Minibinder design against Lentzea acetoacetate decarboxylase

The target is acetoacetate decarboxylase from Lentzea.

Target sequence: MSFPPEPWYLRGTLVLSVFRVPRRLVRDEHLPAGTRLITLAGNAFVAVAFVSYEPGGVLTYEELLVATPVWDRGAVAVSVPQIWVDSEASRLGGRELWAIPKQLARFGEGSSIAGVAVTGGVPLPGRWKVAGRVVQRLDGRDVRAHAAMSGRVRLVRAGWMFPVGGPLGYLTGRTPLVSLAMDDMRLTFGQAP

Starting binder: DFYYFYLFLFLFNEKAADEFFELLKKTFKKDPELVKKILKFLKEIYEENGQSKKFEEYLKEFQ

Predicted starting complex, target first:
Amino acid sequence: MSFPPEPWYLRGTLVLSVFRVPRRLVRDEHLPAGTRLITLAGNAFVAVAFVSYEPGGVLTYEELLVATPVWDRGAVAVSVPQIWVDSEASRLGGRELWAIPKQLARFGEGSSIAGVAVTGGVPLPGRWKVAGRVVQRLDGRDVRAHAAMSGRVRLVRAGWMFPVGGPLGYLTGRTPLVSLAMDDMRLTFGQAP
Amino acid sequence: DFYYFYLFLFLFNEKAADEFFELLKKTFKKDPELVKKILKFLKEIYEENGQSKKFEEYLKEFQ
């Protein structure tokens, strides 16, 4: 099984919600040495995102992830403690290139991980960008990669279904602080050799 | 609620310093109370995480 070399240029859409959760509920086994979760009063912040990568980029697949801000070497970075994809190429590439702990999953009705429905939408003008380091530890390797994402943003209401017994059950019943959808999303992950 | 959207932009965005400060400057003209809330939250985050010097550097750029 093969996967594209970095950087990956990807296109698609996403829905993302930010939650405040007790720090102890966020998995941290994939944090590099010397990094720590950004917290306030015992709480961490997580972004849960469902991403559909569409034709036009190097791969086409769906992805569900949890991302959390961290302090790393005196600066803000992002770590991804939990992530599922429905592409073996993406799973292998993410793990090998960037130590991102991707697992295989199928998405759709009856998913054991999460479902999401979006209603409403207030479009924000222009394109919006987020960029920075994604920092990971997997199988004894610490990897720091760069990612940049941009797109057209709508502020939305997102209704998540997290099965209580599933791997995101710690989010069941929590209300997001904010939810957004990003259309015409462009993502660059990694750096040229 | 733009407050949490701006917090998202700040917490998940290392490299947008110029754009972030320009956004806050524009927002300050329209809604100075919103910017004050954002800065208060960021101050608390940075202080609790041992990064007070970095926050003070941001404040210099804001002014």

All structures and binding effects here come from computed models of the complex, not from measurements.

Trial 1 is Y46→E + E48→N, in the binder's third helix. Y46 rests against target W71, while E48 touches target L40 and hydrogen-bonds to the A41 backbone. The bottom line is much poorer predicted binding, and the starting design stays the parent. The variant cannot be placed reliably. Replacing an aromatic neighbor of W71 with a charge may be costly, though either mutation could be responsible.

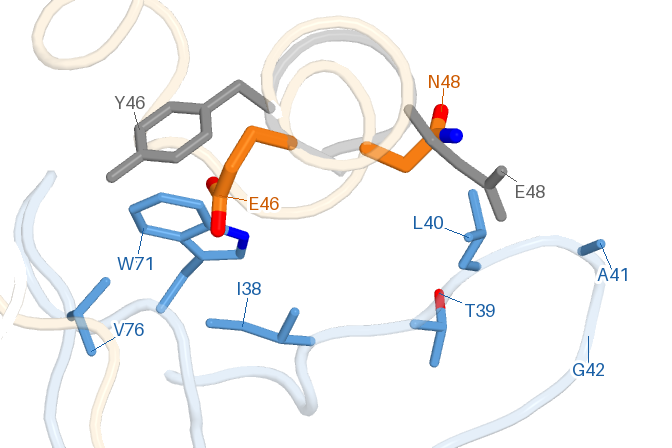
Y46→E + E48→N overlaid on the parent's pose near target L40, A41 and W71, with old side chains gray, new ones orange and target residues blue. Dashes in these pictures mark polar contacts in a single prediction; the text counts only contacts that most of the models share.

Trial 2 is Y4→L + N13→M. Y4, in the first helix, contacts target L177 and V178. N13, in the following loop, touches target V130 and hydrogen-bonds to the A131 backbone. The predicted effect on binding is strongly detrimental. No dependable complex emerges, but methionine's side chain cannot replace that hydrogen bond, which is one plausible cause.

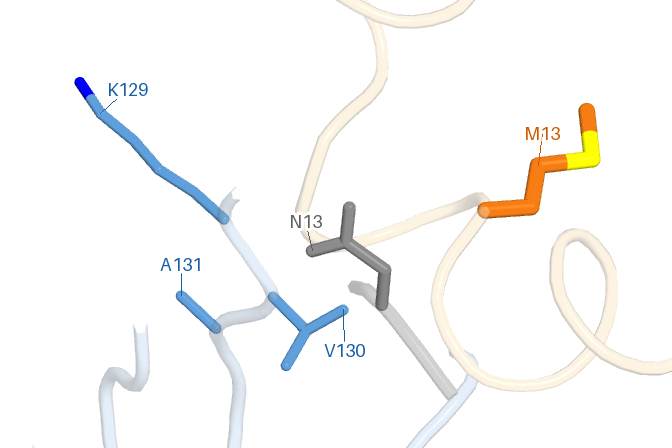
N13→M overlaid on the parent's pose beside target K129, V130 and A131.

Trial 3 is F12→M + I45→M. F12, in the first helix, sits among target A47, A67, T68, P69 and V78, and I45, in the third, meets target I38, L40 and F45. In the modelled complex, this change reduces affinity. M12 keeps only A67 and V78, and M45 only I38. Flexible methionines seem to fill these hydrophobic sites less well than a ring and a branched chain.

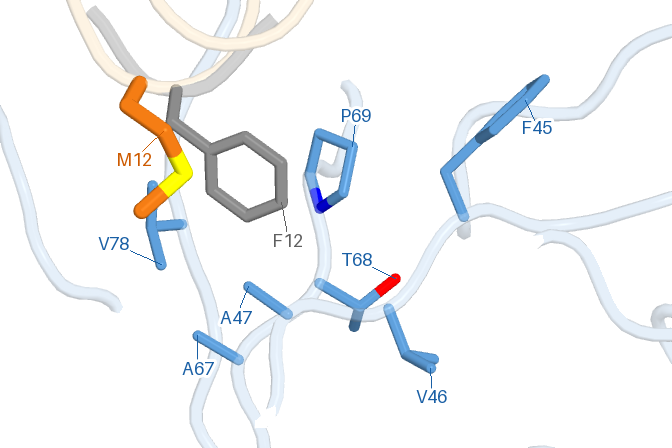
F12→M among target A47, A67, T68, P69 and V78.

Trial 4 is D1→L + F2→W. At the binder's N-terminus, D1 grazes target V178 and F2 contacts target L124 and L155. The variant is predicted to lower affinity sharply. W2 keeps the same partners and L1 remains peripheral, but binder F8 loses target L16 and L180, and binder L11 loses target F45. The added bulk may shift the helix, though these losses alone do not explain so large a drop.

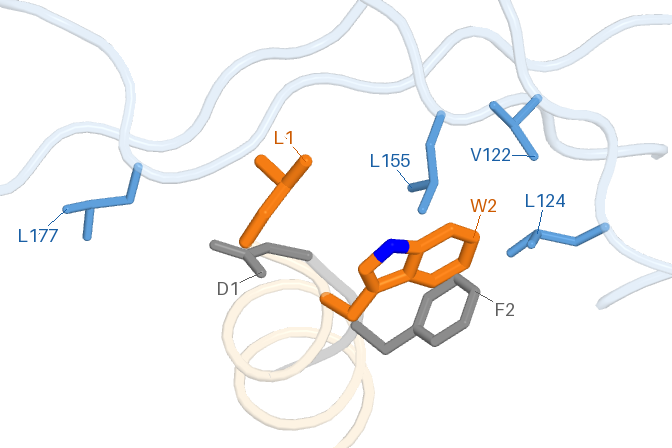
D1→L + F2→W near target L124, L155 and L177.

Trial 5 is N13→S + Q51→K. N13 bonds to the target A131 backbone, and Q51, in the fourth helix, lies against target W71. The net result is poorer predicted binding. S13 preserves the hydrogen bond and K51 still touches W71, but the lysine sits near target R36, so charge repulsion is a likely contributor. Binder F8 also trades target L16 and L180 for F45 and L177, and binder L11 loses F45.

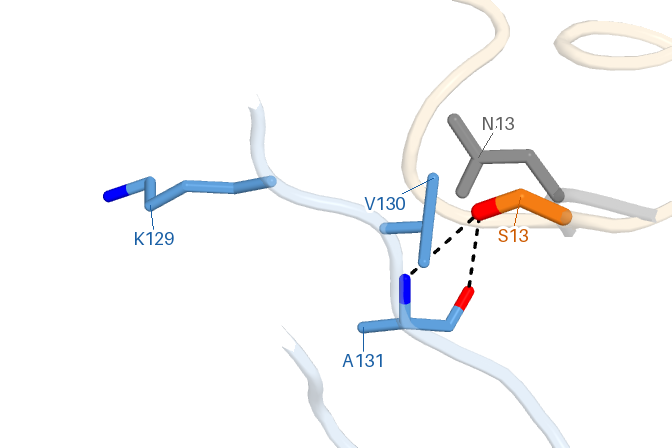
N13→S beside target K129, V130 and A131.

Trial 6 is Y46→V + E48→F, replacing the tyrosine against target W71 and the glutamate at target L40 and A41. The computed effect is highly unfavorable. The binder's position becomes uncertain. Valine may be too short to reach W71, and phenylalanine offers no side-chain hydrogen bond.

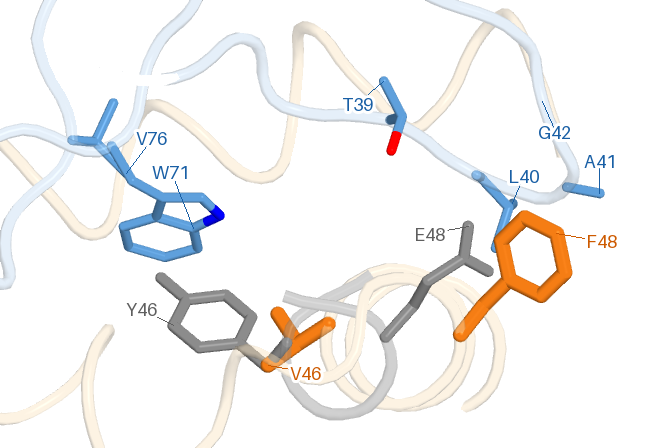
Y46→V + E48→F overlaid on the parent's pose near target L40, A41 and W71.

Trial 7 is L11→Y + Q51→K. L11, in the first helix, contacts target F45 and P69, and Q51 touches target W71. This change greatly reduces predicted affinity. No reliable binding mode is found. The drop exceeds that of the earlier K51 variant, suggesting that tyrosine crowds position 11, although the comparison does not isolate it.

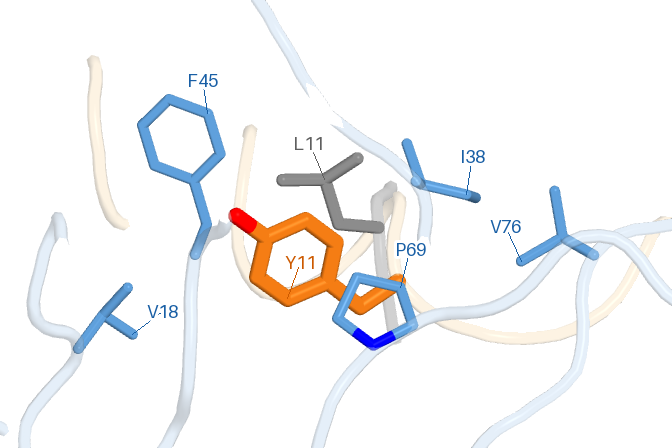
L11→Y near target V18, F45 and P69.

Trial 8 is Y4→W + L9→I. Both lie in the first helix, Y4 against target L177 and V178 and L9 against target W128. The variant is predicted to roughly preserve affinity, and the parent is kept. W4 additionally reaches target R20 and F45, while I9 only brushes W128 and V130. A gain and a loss may cancel, or both may matter little.

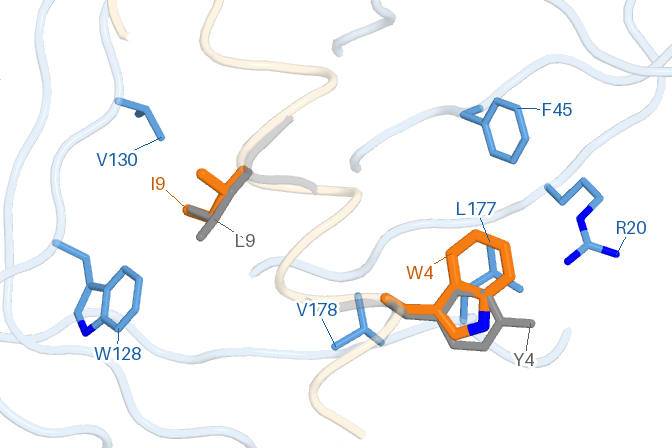
Y4→W + L9→I with target R20, F45, W128, V130, L177 and V178.

Trial 9 is E44→Y + Y46→V. E44, in the third helix, only skims target L40, while Y46 leans on target W71. Predicted binding comes out far poorer. The model gives no trustworthy placement. Loss of Y46 is the feature shared with trials 1 and 6, which points to its aromatic contact as important.

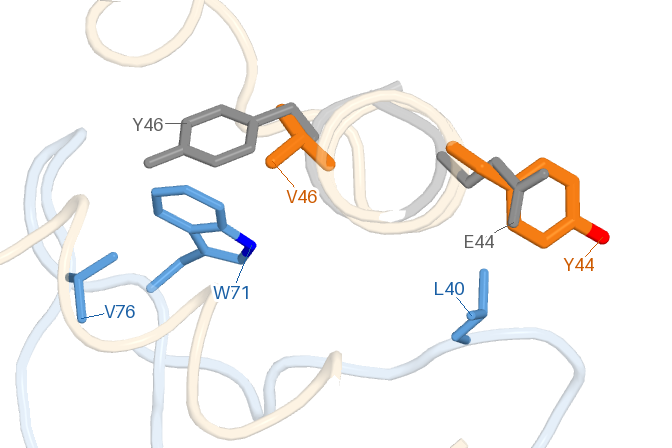
E44→Y + Y46→V overlaid on the parent's pose near target L40, W71 and V76.

Trial 10 is L9→V + F12→M. L9 contacts target W128, and F12 fills the target pocket around A67 and P69. The effect on predicted binding is detrimental. V9 hardly reaches W128 or V130, M12 retains only V78, and binder L11 loses target F45. Since I9 loosens the same contact in a neutral variant, the underfilled pocket is the likelier cause.

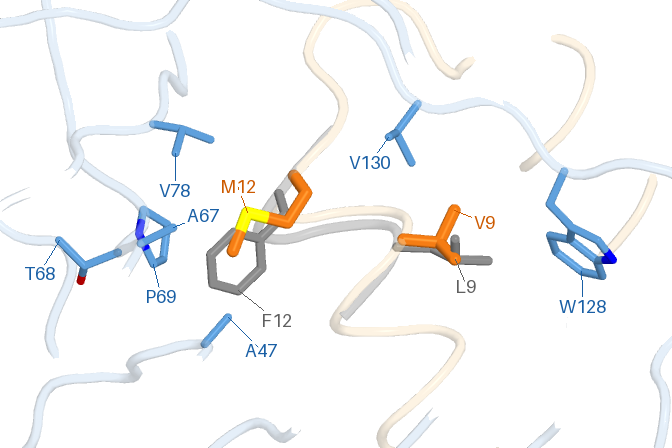
L9→V + F12→M with target A67, P69, V78, W128 and V130.

Trial 11 is F2→W + F5→K. F2 touches target L124 and L155, and F5, in the first helix, nestles among target L124, W128, V153, L155 and L180. For the modelled complex, this is a severely affinity-reducing change. The binder finds no well-defined position. Burying lysine among nonpolar residues should be costly, but W2 also appears in the much poorer trial 4 variant, so both are suspect.

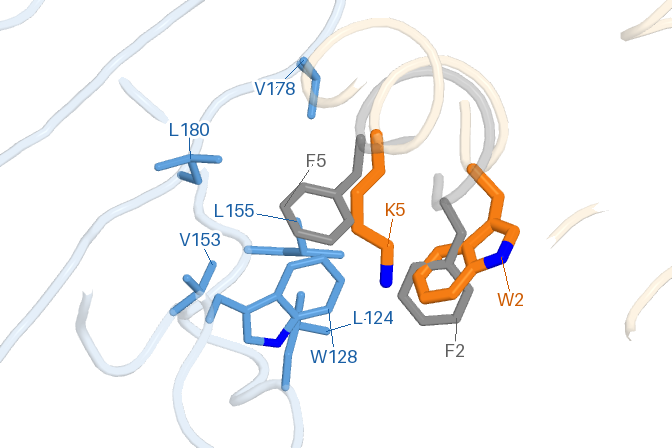
F2→W + F5→K near target L124, W128, V153, L155 and L180.

Trial 12 is Y4→H + E19→K. Y4 contacts target L177 and V178, and E19, in the second helix, grazes target K129. The variant is computed to be about affinity-preserving, so the parent stands. H4 keeps both partners, and K19 makes no lasting contact. Position 4 appears to accept rings of different sizes.

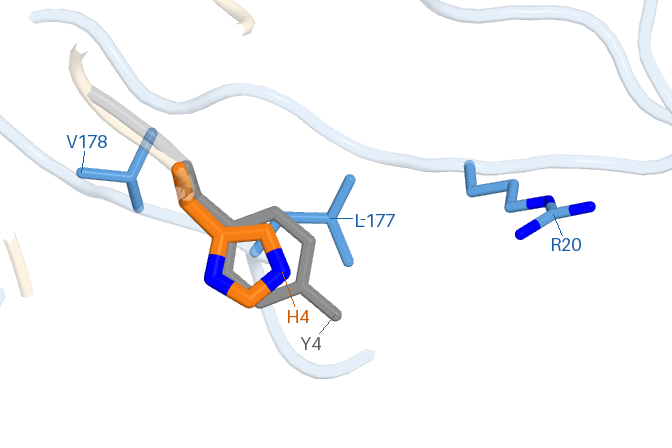
Y4→H beside target R20, L177 and V178.

Trial 13 is K15→E + T27→L. K15, in the loop after the first helix, only brushes target A131, and T27, in the second helix, has no regular target contact. The bottom line is improved predicted binding, and this variant becomes the parent. E15 lies against target A131, G132 and H146, hydrogen-bonds to H146 and forms a backbone-to-backbone bond with A131. This anchoring probably helps, though L27, still off the interface, could act through the fold. Binder F8 and L11 shift as in trial 5, so that movement is unlikely to explain the gain.

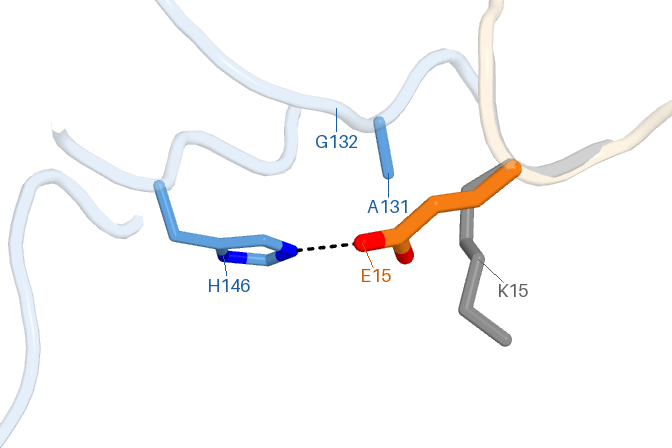
K15→E with target A131, G132 and H146.

Trial 14 is N13→D + Y46→L. In the new parent, N13 hydrogen-bonds to the backbone of target K129 and A131, and Y46 still meets target W71. The predicted effect is strongly detrimental. The complex is too uncertain to read contacts from. Aspartate cannot donate hydrogen bonds as asparagine does, and leucine lacks a ring to set against W71, so either may be at fault.

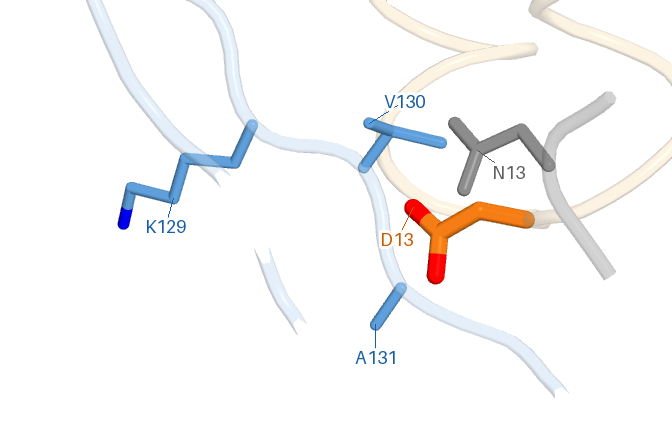
N13→D beside target K129, V130 and A131.

Trial 15 is N13→A + F41→E. N13 bonds to the target backbone at K129 and A131, and F41, in the third helix, covers target L40 and F45. In the model, this change reduces affinity greatly. A13 touches target V130 but loses the hydrogen bonds, and E41 only skirts target R20 and L40. Binder E14 and E15 also lose hold of target R133 and G132, respectively. A looser loop and a charge on a hydrophobic patch probably both contribute.

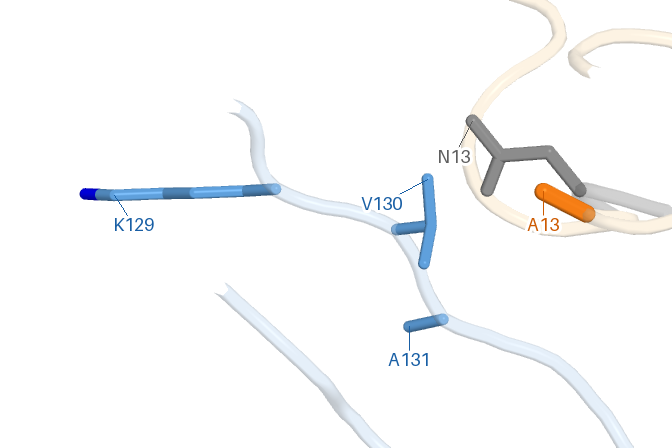
N13→A beside target K129, V130 and A131.

Trial 16 is F2→L + L9→Y. F2 contacts target L124 and L155, and L9 touches target W128. The variant is predicted to enhance affinity and becomes the parent, carrying E15 and L27 along. Y9 lies against W128 and K129 and hydrogen-bonds to the K129 backbone, while L2 keeps only L155. Binder E14 exchanges its backbone bonds with target A131 and R133 for one with V76. Tyrosine's pairing of a ring with a hydroxyl is the likely benefit, though it is not tested apart from L2.

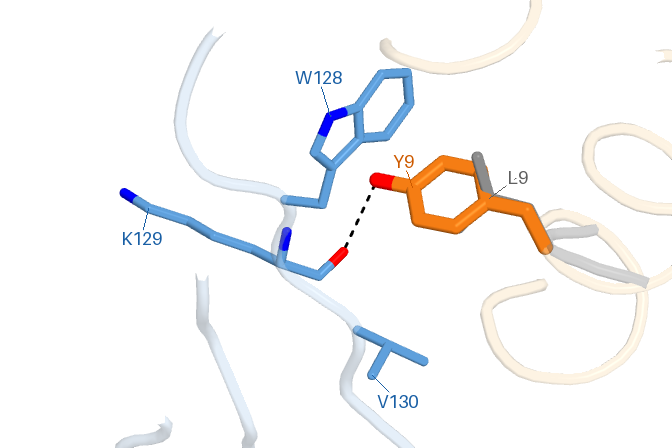
L9→Y with target W128, K129 and V130.

Trial 17 is N13→A + A16→N, both in the loop. N13 bonds to the backbone of target K129 and A131, while A16 makes no consistent target contact. The upshot is poorer predicted binding, so the parent remains. A13 again keeps only V130. N16 gains a bond to the K129 backbone, but this apparently cannot replace what N13 provides.

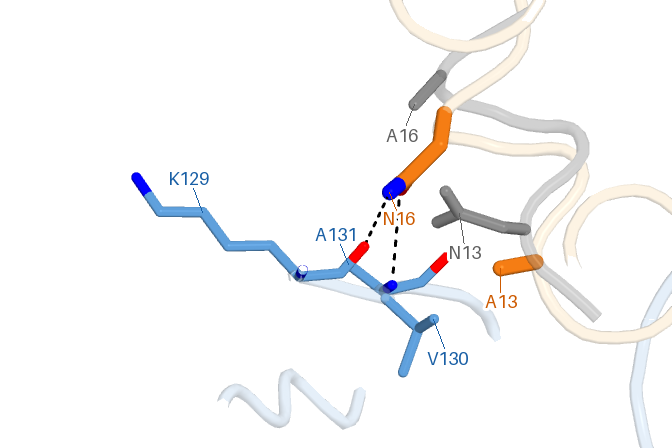
N13→A + A16→N beside target K129, V130 and A131.

Trial 18 is E15→N + L23→M. E15 touches target A131 and hydrogen-bonds to H146, and L23, in the second helix, contacts target W128. The computed effect is unfavorable. M23 keeps W128, but N15 loses H146 and only grazes A131. Binder E14 returns from target V76 to A131 and R133. The shorter, neutral side chain probably cannot hold H146, which supports a role for E15.

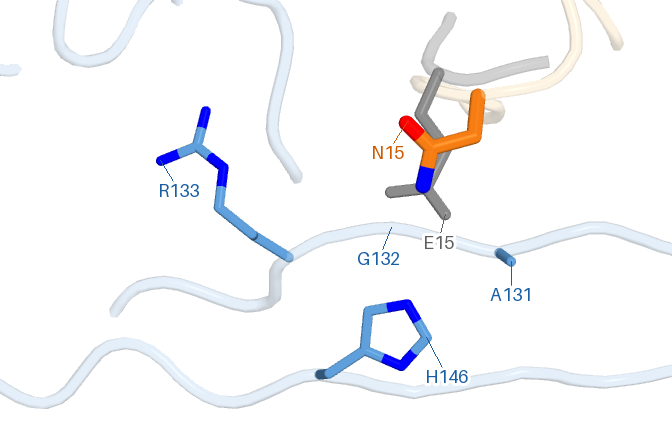
E15→N with target A131, G132, R133 and H146.

The best design overall comes from trial 16 and carries F2→L + L9→Y + K15→E + T27→L. Its interface is modelled with confidence, and it is predicted to bind far better than the start.

Final binder: DLYYFYLFYFLFNEEAADEFFELLKKLFKKDPELVKKILKFLKEIYEENGQSKKFEEYLKEFQ

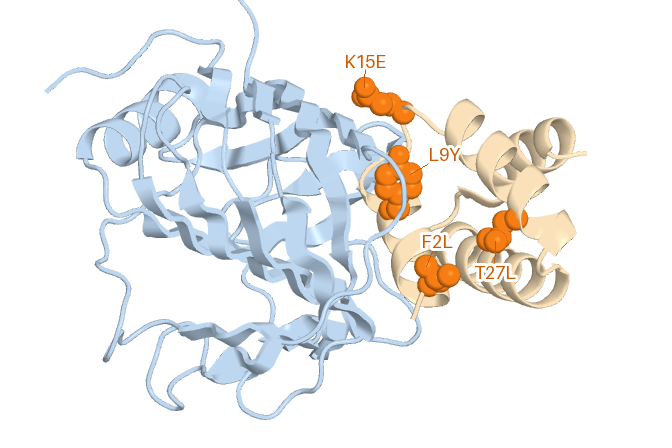
The final complex, with the target pale blue, the binder pale orange and side chains that differ from the start shown as orange spheres.

The predictions favor a hydrophobic interface edged with hydrogen bonds to the target's backbone, though paired mutations make each position's role an inference. In the binder's first helix, they favor F5 against target L124, W128, L155 and L180, F12 in the pocket around target A67, P69 and V78, and Y9 at target W128 and K129. Position 4 tolerates tyrosine, tryptophan or histidine. In the loop, they favor asparagine at 13 for the target K129 and A131 backbone, and glutamate at 15 for target H146. In the third helix, they favor nonpolar F41 and I45 over target L40 and F45, and aromatic Y46 against target W71.

The predictions argue against charges at binder positions 5, 41 and 46, methionine at 12, and giving up N13 or Y46. Extra bulk at 2 or 11 and a positive charge at 51, close to target R36, also appear only in variants with weaker predicted binding.